# Interface edits in a minibinder against a MerR-family regulator

The starting design is a helical, 93-residue minibinder that lays its first two helices against a MerR-family DNA-binding transcriptional regulator from Lactobacillales. All structures and binding effects are computed from modelled interfaces, not measured.

Target sequence: MNIKEAAEKTGLSNDTIRYYERIGLIMPVARKENHLRDFNERNIRQLDFAKTMRNAGMSVERLREYVGMVFEDDPETIPARKALLIEQAEEMQERIDKMQAAHDHLLYKVENYESHMRKAEDDLEKEK

Starting binder: DILRELLNVYRVKFMFQVRILEIFDEAGIPDAELIREFFKRMVQAQKEVLKKYGIDPLNLKESDKEALEEAKEELKEKLEEILEEFKEKIKSR

Modelled complex:
């Protein structure tokens, strides 16, 4: 199928599909005699996978490493694939921790704001 | 962390595969079979180097750490040779 059909099936733009091929997120796509790309079902599955993982927050670089090992289809790569997924999970946990800290800080400001206002109210009553 | 040391070896091979893609993009030659051929050669070189240093990716030991570092350095040398062969093949096309 041509690139327009691949774009329709995957929901990716033509430019994104070309980019994914150029940087190795999918295997190189075969060309017709007229040099136009000829996508097969395997290419579509690779595009769908790349789209899904990018939407899940995996960086381009890490995704390239991961799909490269998946495309090799070699069980010897399983420990390295695990290590890569652990790296991804650690980065996600760091972002979660930062968000949690920001959330906790805002709640602390709310408590201090309320305490400050209550003290000011008490001081006004006492000066009567 | 021995899994991280293994991943670092795989990253060397990945870096060279990216170099292949960059060279192809600059040359403007749409040849998927040639890219796949050289990717496969780089994967095979990685497997041979790990085997040479007695590293079993499915049964890693902490004692493999020094061997993994030496394997990484030898792999760089082998992949550089493969990359030069690729450049010559592109030049002759």
């Amino acid at each position: 199928m041509n690139i327009k059909e691949a774009a329709e099936k995957t929901g990716l733009s033509n430019d994104t599909i070309r980019y994914y091929e150029r940087i190795g997120l999918i295997m190189p796509v075969a060309r017709k005699e007229n040099h136009l790309r000829d996508f097969n079902e395997r290419n579509i599955r690779q595009l769908d996978f790349a789209k899904t993982m990018r939407n899940a927050g995996m960086s381009v670089e890490r995704l390239r490493e991961y799909v490269g090992m998946v495309f090799e289809d070699d069980p010897e790569t399983i420990p390295a694939r695990k290590a890569l997924l652990i790296e991804q999970a650690e980065e996600m946990q760091e972002r979660i921790d930062k968000m949690q800290a920001a959330h906790d800080h805002l709640l602390y400001k709310v408590e201090n704001y309320e305490s400050h206002m209550r003290k000011a109210e008490d001081d006004l009553e006492k000066e009567k | 962390d021995i899994l991280r040391e293994l991943l670092n070896v795989y990253r060397v091979k990945f870096m060279f595969q990216v170099r292949i893609l960059e060279i192809f993009d600059e040359a403007g030659i749409p040849d998927a079979e040639l890219i796949r051929e050289f990717f496969k050669r780089m994967v095979q070189a990685q497997k041979e180097v790990l085997k040479k240093y007695g590293i079993d990716p499915l049964n890693l030991k902490e004692s493999d750490k020094e061997a993994l570092e030496e394997a990484k350095e030898e792999l760089k040398e082998k992949l550089e040779e493969i990359l030069e062969e690729f450049k010559e093949k592109i030049k002759s096309r």

On binder helix 1, Leu7 and Tyr10 cover a largely nonpolar patch around target Met69, Ala80 and Leu84, while the binder's Arg4, Arg11 and Lys13 pair with nearby target glutamates. Helix 2 meets the target loop around Pro28.

## 1. L7K and R11H

Binder Leu7 rests on target Ala83 and Leu84, and binder Arg11 forms salt bridges with target Glu65 and Glu87. The edits are predicted to be neutral, so the starting design remains the baseline. Lysine keeps the packing and bridges to Glu87, while histidine hydrogen-bonds to Glu65, perhaps dividing arginine's role between them.

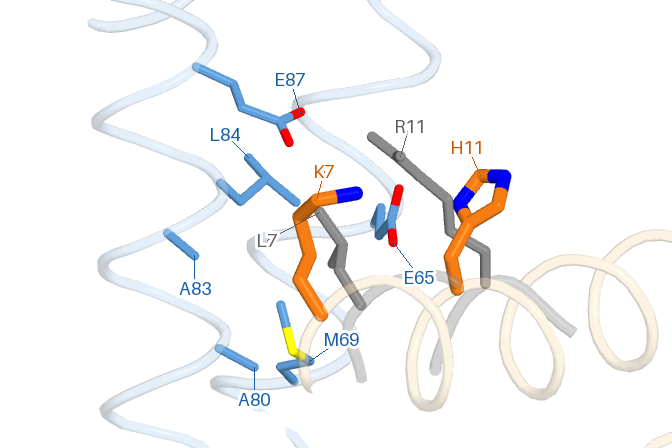
L7K and R11H near target Glu65, Leu84 and Glu87, with old side chains gray, new ones orange and target residues blue. Each close-up shows one of several predicted models, with close polar atoms joined by dashes; only those that persist from model to model count as bonds in the text.

## 2. L6Q, Q17E and A32L

Binder Leu6 grazes target Pro79 and Ala80, binder Gln17 has no steady partner, and binder Ala32 touches target Pro28. Predicted affinity decreases sharply. No reliable binding geometry emerges, leaving the cause unresolved.

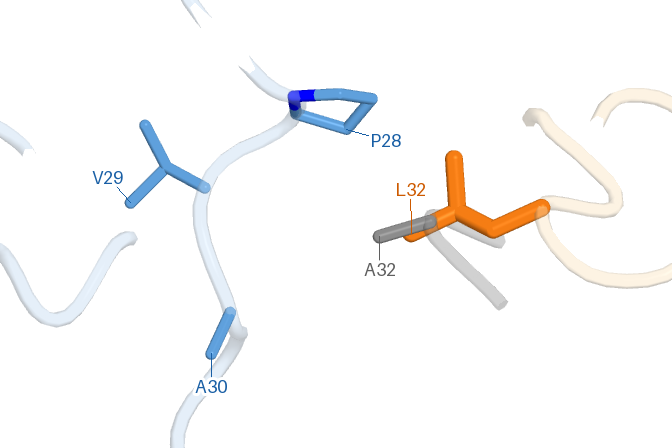
A32L beside target Pro28, Val29 and Ala30.

## 3. L7D and F14Y

The edits replace binder Leu7, on target Ala83 and Leu84, and binder Phe14, on target Arg64 and Glu65. They are predicted to be severely damaging. The binder cannot be placed confidently, but aspartate plausibly suits neither the nonpolar patch nor nearby target Glu87.

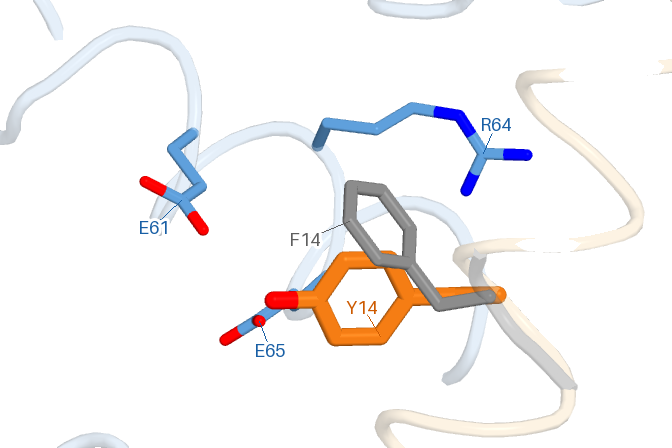
F14Y overlaid on the earlier design's pose, near target Glu61, Arg64 and Glu65.

## 4. F14H and Q17R

Binder Phe14 lies against target Arg64 and Glu65, whereas binder Gln17 lacks a lasting contact. Predicted affinity increases greatly, and this variant becomes the baseline. Histidine retains the packing, while arginine reaches target Gly24 and Gly68 and hydrogen-bonds to the Gly24 backbone. Glycines leave backbone accessible, which may favor a long donor, although neither edit is isolated. Binder Lys47 also gains a salt bridge to target Glu76.

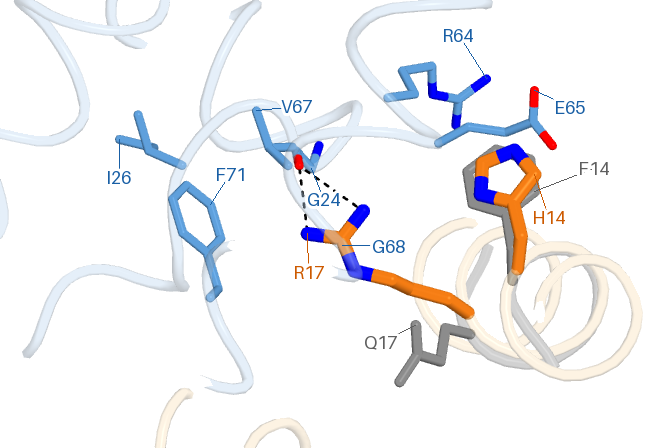
F14H and Q17R with target Gly24, Arg64, Glu65 and Gly68.

## 5. K13Y, A32P and F38Y

In the binder, Lys13 pairs with target Glu72, Ala32 touches target Pro28, and Phe38 has no steady target contact. The variant underperforms in silico. Proline adds contacts with target Val29 and Arg31, but binder Tyr13 only brushes target Gly68 and Glu72, so the lost charge pair may dominate.

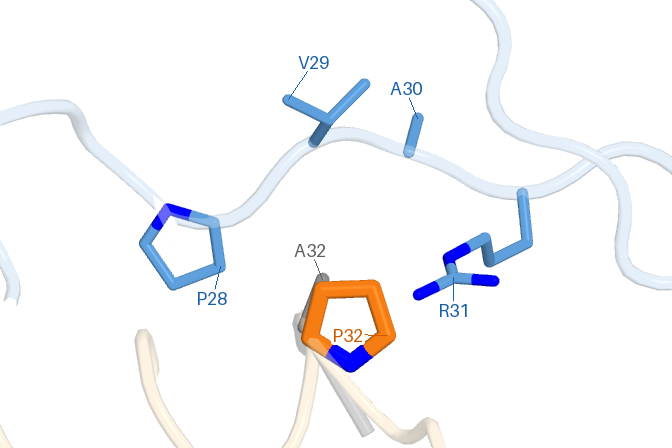
A32P against target Pro28, Val29 and Arg31.

## 6. R36K, F39W and I82L

Binder Arg36 and Phe39 touch target Met27, and the arginine hydrogen-bonds to the target Pro28 backbone; binder Ile82 is off the interface. The edits are predicted to be tolerated but are not kept. Lysine preserves the hydrogen bond, and both it and tryptophan add packing on Pro28 without evident benefit.

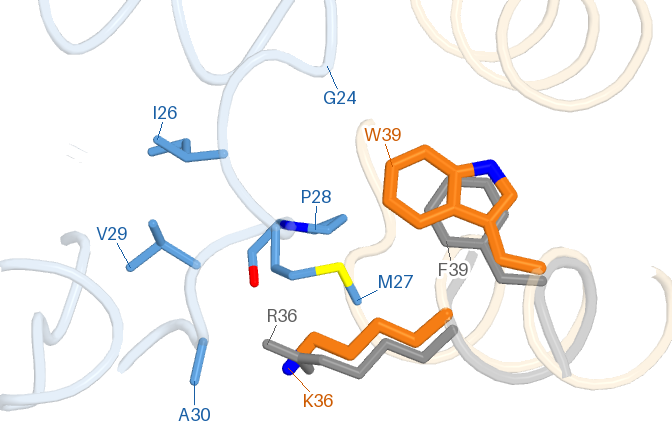
R36K and F39W near target Met27 and Pro28.

## 7. A32P and M42A

Binder Ala32 sits on target Pro28, while binder Met42 has no regular target partner. Predicted affinity is essentially unchanged, and the baseline stands. Proline again reaches target Val29 and Arg31, a gain possibly offset by binder Lys47 losing target Glu76.

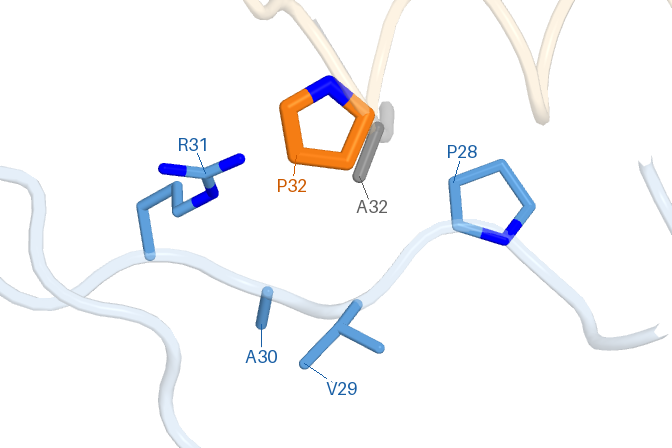
A32P along the target loop from Pro28 to Arg31.

## 8. K13Y, I23T and P30D

Binder Lys13 bridges to target Glu72 and binder Pro30 leans on target Arg31; binder Ile23 lacks a steady contact. The combination is predicted to be deleterious. Tyrosine hydrogen-bonds to Glu72 and aspartate to target His35, apparently too little to replace the salt bridge.

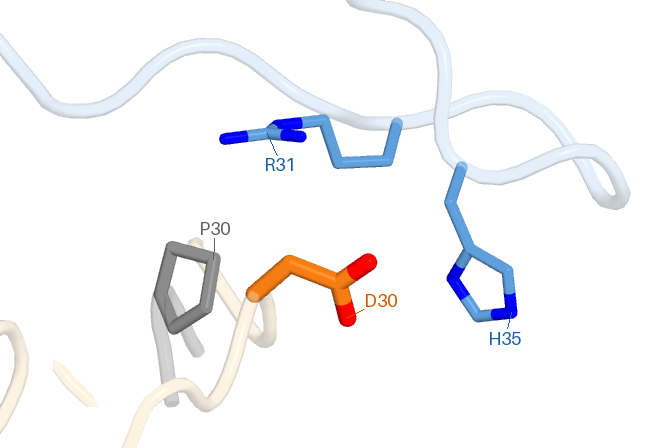
P30D with target Arg31 and His35.

## 9. V43I and Q46T

Binder Val43 contacts target Glu72, while binder Gln46 has no consistent partner. Predicted affinity decreases. Isoleucine still meets Glu72 and threonine adds nothing, so local contacts do not explain the decline. Elsewhere, binder Pro30 loses target Arg31.

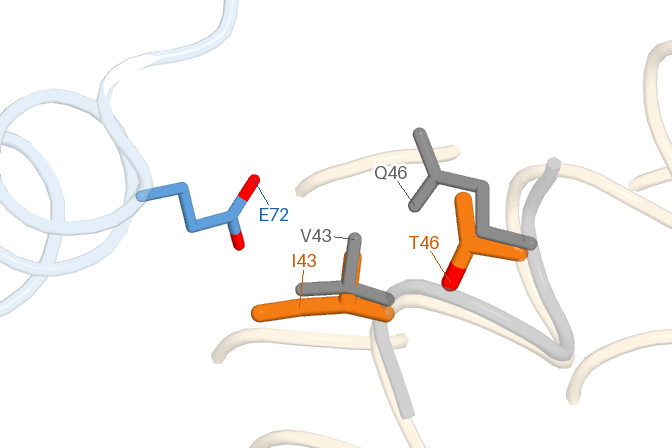
V43I and Q46T near target Glu72.

## 10. L7F and R11K

Binder Leu7 covers target Ala83 and Leu84, and binder Arg11 links target Glu65 and Glu87. The variant underperforms badly in silico and has no dependable placement. The ring may be too bulky, or lysine less able to span two glutamates.

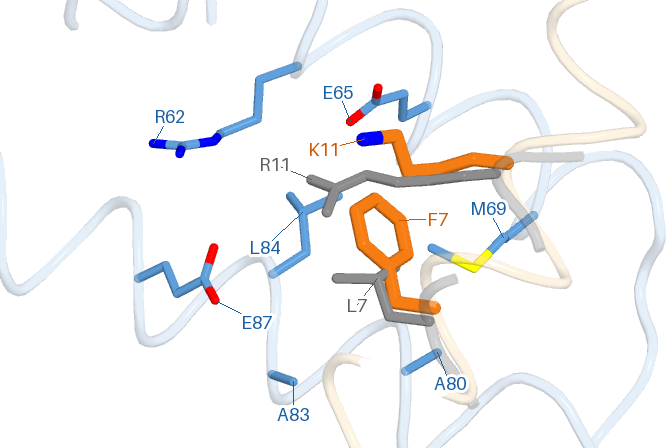
L7F and R11K among target Glu65, Ala83, Leu84 and Glu87.

## 11. A32P, F39W and S92K

Binder Ala32 and Phe39 touch target Pro28 and Met27, respectively; binder Ser92 is outside the interface. The set is predicted to be neutral and is not retained. Proline contacts only Pro28 here, and tryptophan has no steady partner, suggesting that this Met27 contact is dispensable.

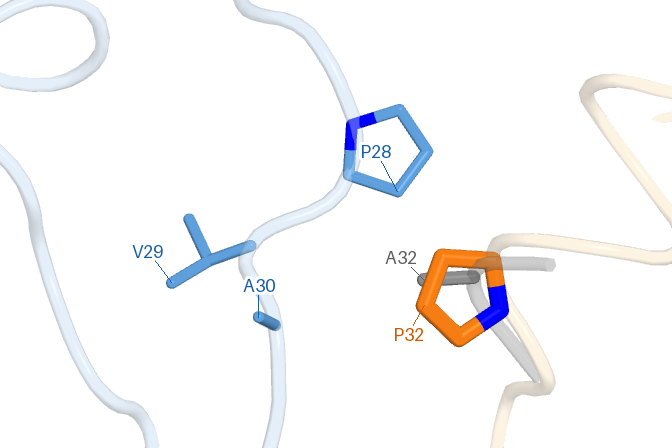
A32P next to target Pro28, Val29 and Ala30.

## 12. F24A, A32P and R36K

Binder Phe24 makes no steady target contact, binder Ala32 touches target Pro28, and binder Arg36 engages target Met27 and the Pro28 backbone. The edits are predicted to be beneficial, and all enter the baseline. Proline spreads across target Pro28, Val29 and Arg31, while lysine keeps arginine's contacts and adds packing on Pro28. Both also occur in neutral variants, so the gain may reflect their pairing or an indirect effect of F24A.

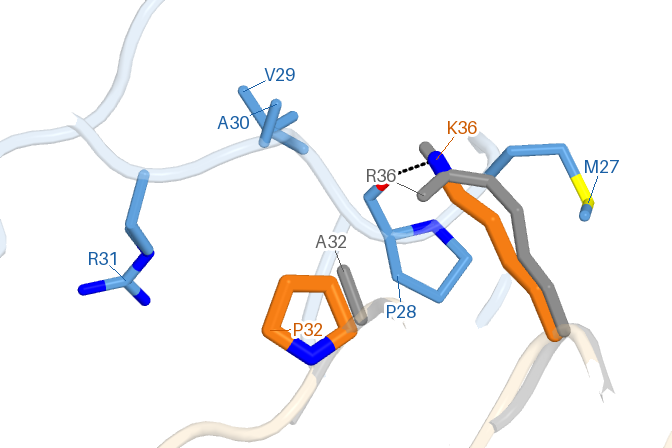
A32P and R36K along target Met27 to Arg31.

## 13. K13Y, P30D and M42A

Binder Lys13 and Pro30 meet target Glu72 and Arg31, respectively, while binder Met42 has no target partner. Predicted affinity decreases from the new baseline. Aspartate gains a salt bridge to Arg31, but tyrosine gives up the one to Glu72, which seems to matter more.

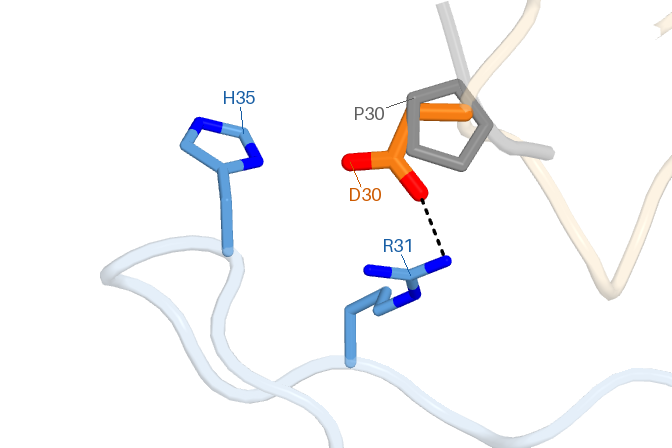
P30D beside target Arg31 and His35.

## 14. P30D and K72R

Binder Pro30 rests against target Arg31, and binder Lys72, on helix 3, has no stable contact. The pair is predicted to be neutral and is left behind. Aspartate again bridges to Arg31, perhaps gaining only enough to repay the cost of shedding water.

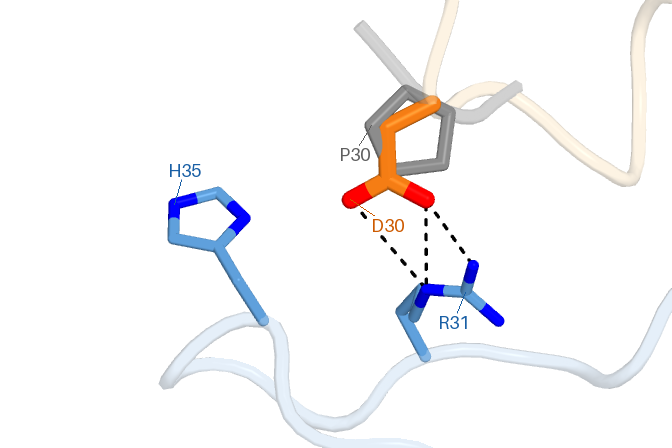
P30D near target Arg31 and His35.

## 15. K13Y and E37K

Binder Lys13 pairs with target Glu72; binder Glu37 has no steady target partner. The edits are predicted to be damaging. Tyrosine merely skims target Gly68 and Glu72, again implicating the missing charge, although binder Lys36 also loses its hydrogen bond to target Pro28.

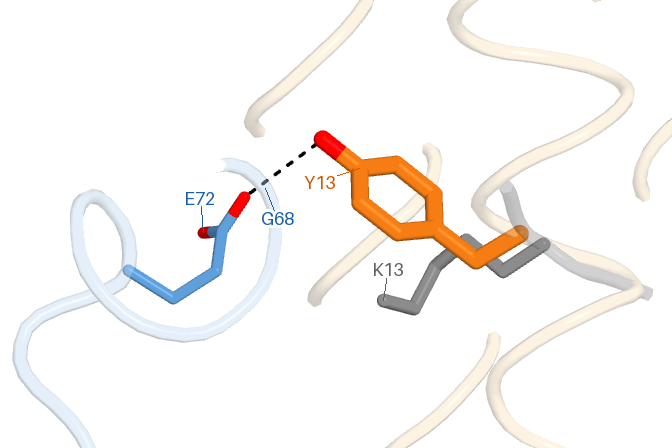
K13Y with target Gly68 and Glu72.

## 16. F39W and D64Q

Binder Phe39 lies on target Met27, and binder Asp64 is off the interface. Predicted affinity holds level, so the baseline stays. Tryptophan also reaches target Pro28, but the larger ring appears to offer little.

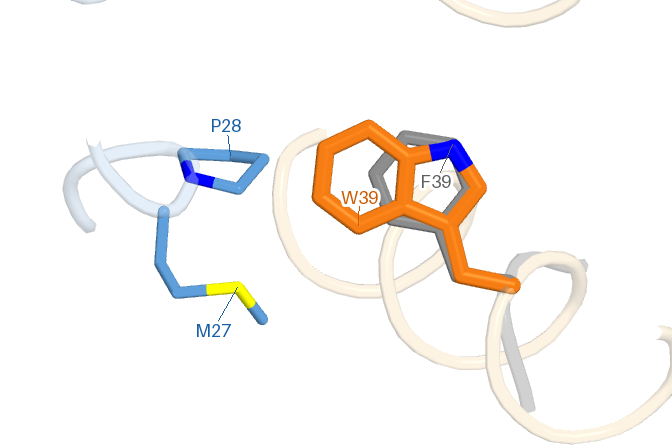
F39W against target Met27 and Pro28.

## 17. K13Y, I23T and F39W

Binder Lys13 and Phe39 contact target Glu72 and Met27, respectively, while binder Ile23 has no regular partner. This variant underperforms in silico. Tryptophan adds target Pro28, but the Glu72 salt bridge and binder Lys36's hydrogen bond disappear, probably outweighing that packing.

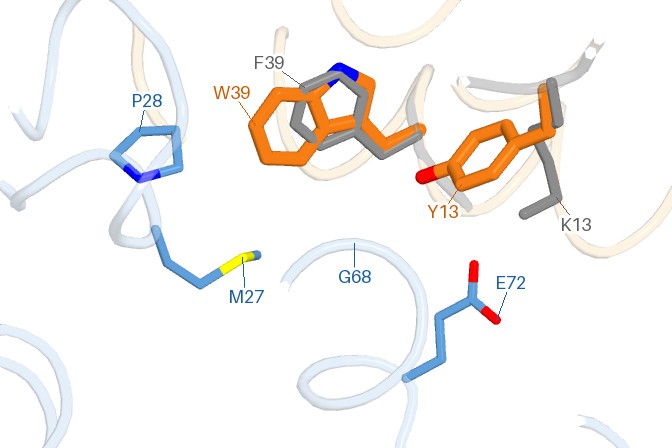
F39W and K13Y with target Met27, Pro28, Gly68 and Glu72.

## 18. P30D and A45V

Binder Pro30 touches target Arg31, whereas binder Ala45 has no lasting target contact. Predicted affinity decreases steeply, and the binder's placement becomes uncertain. Since P30D is tolerated in variant 14, suspicion falls on A45V, whose branched side chain might crowd the binder's own fold.

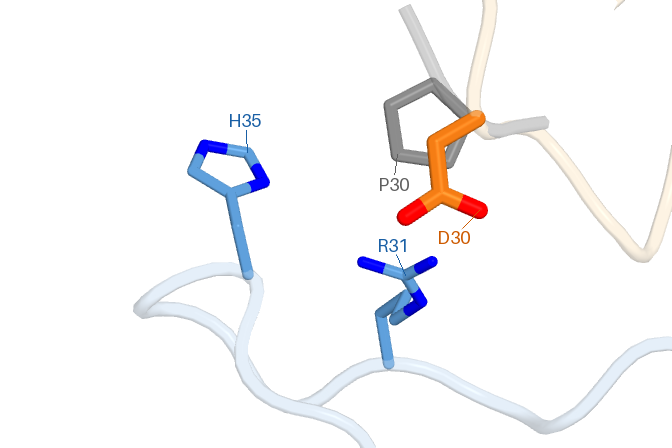
P30D overlaid on the earlier design's pose, near target Arg31 and His35.

## 19. L6N, K13A and P57G

Binder Leu6, Lys13 and Pro57 contact target Ala80, Glu72 and Glu76, respectively. The edits are predicted to be deleterious. Asparagine and glycine make only glancing contacts, and alanine holds none. Binder Arg17 now pairs with Glu72 but loses its hydrogen bond to target Gly24, so several losses may contribute.

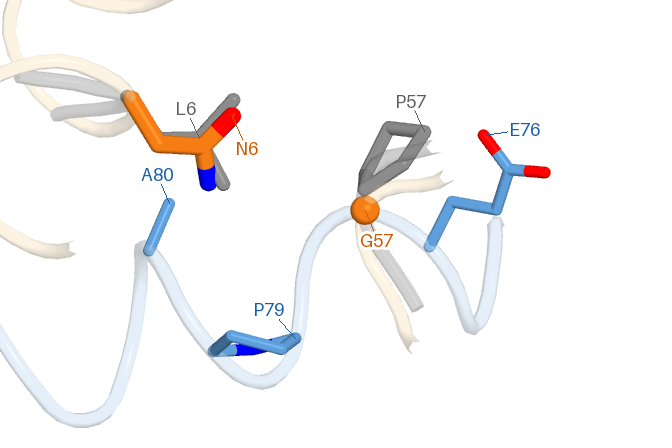
P57G and L6N near target Glu76, Pro79 and Ala80.

## The resulting design and the target's preferences

Variant 12 is the overall best. It carries F14H, Q17R, F24A, A32P and R36K, and far outperforms the starting design in silico.

Final binder: DILRELLNVYRVKHMFRVRILEIADEAGIPDPELIKEFFKRMVQAQKEVLKKYGIDPLNLKESDKEALEEAKEELKEKLEEILEEFKEKIKSR

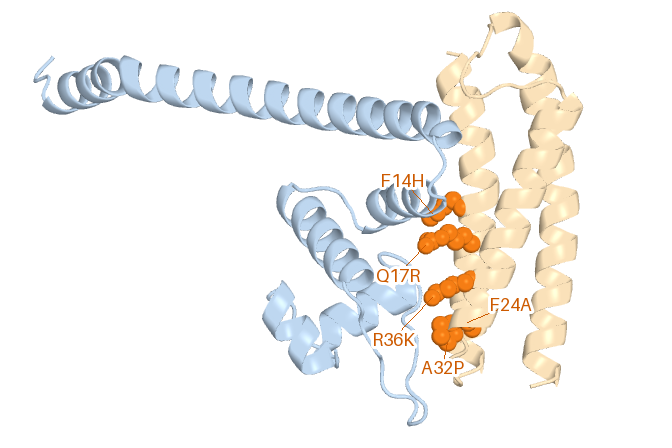
The final complex, with the target pale blue, the binder pale orange and side chains that differ from the start as orange spheres.

On binder helix 1, the predictions favor a nonpolar patch of Leu6, Leu7 and Tyr10 bordered by positive charges: Arg4, Arg11 and Lys13, facing target Glu87, Glu65 and Glu72. They also favor binder His14, which in the final model hydrogen-bonds to target Glu61, together with binder Arg17, long enough to reach the target Gly24 backbone. On helix 2, the preferred combination sets compact Pro32 and the hydrogen-bond donor Lys36 against the target's Pro28 loop, accompanied by Ala24 on helix 1.

The predictions argue against replacing binder Lys13, since every variant lacking it falls behind, though always alongside other edits. Aspartate or phenylalanine at binder position 7, valine at 45, and the L6Q, Q17E and A32L combination accompany the largest predicted losses. Extra contacts from binder Asp30 or Trp39 bring no evident advantage.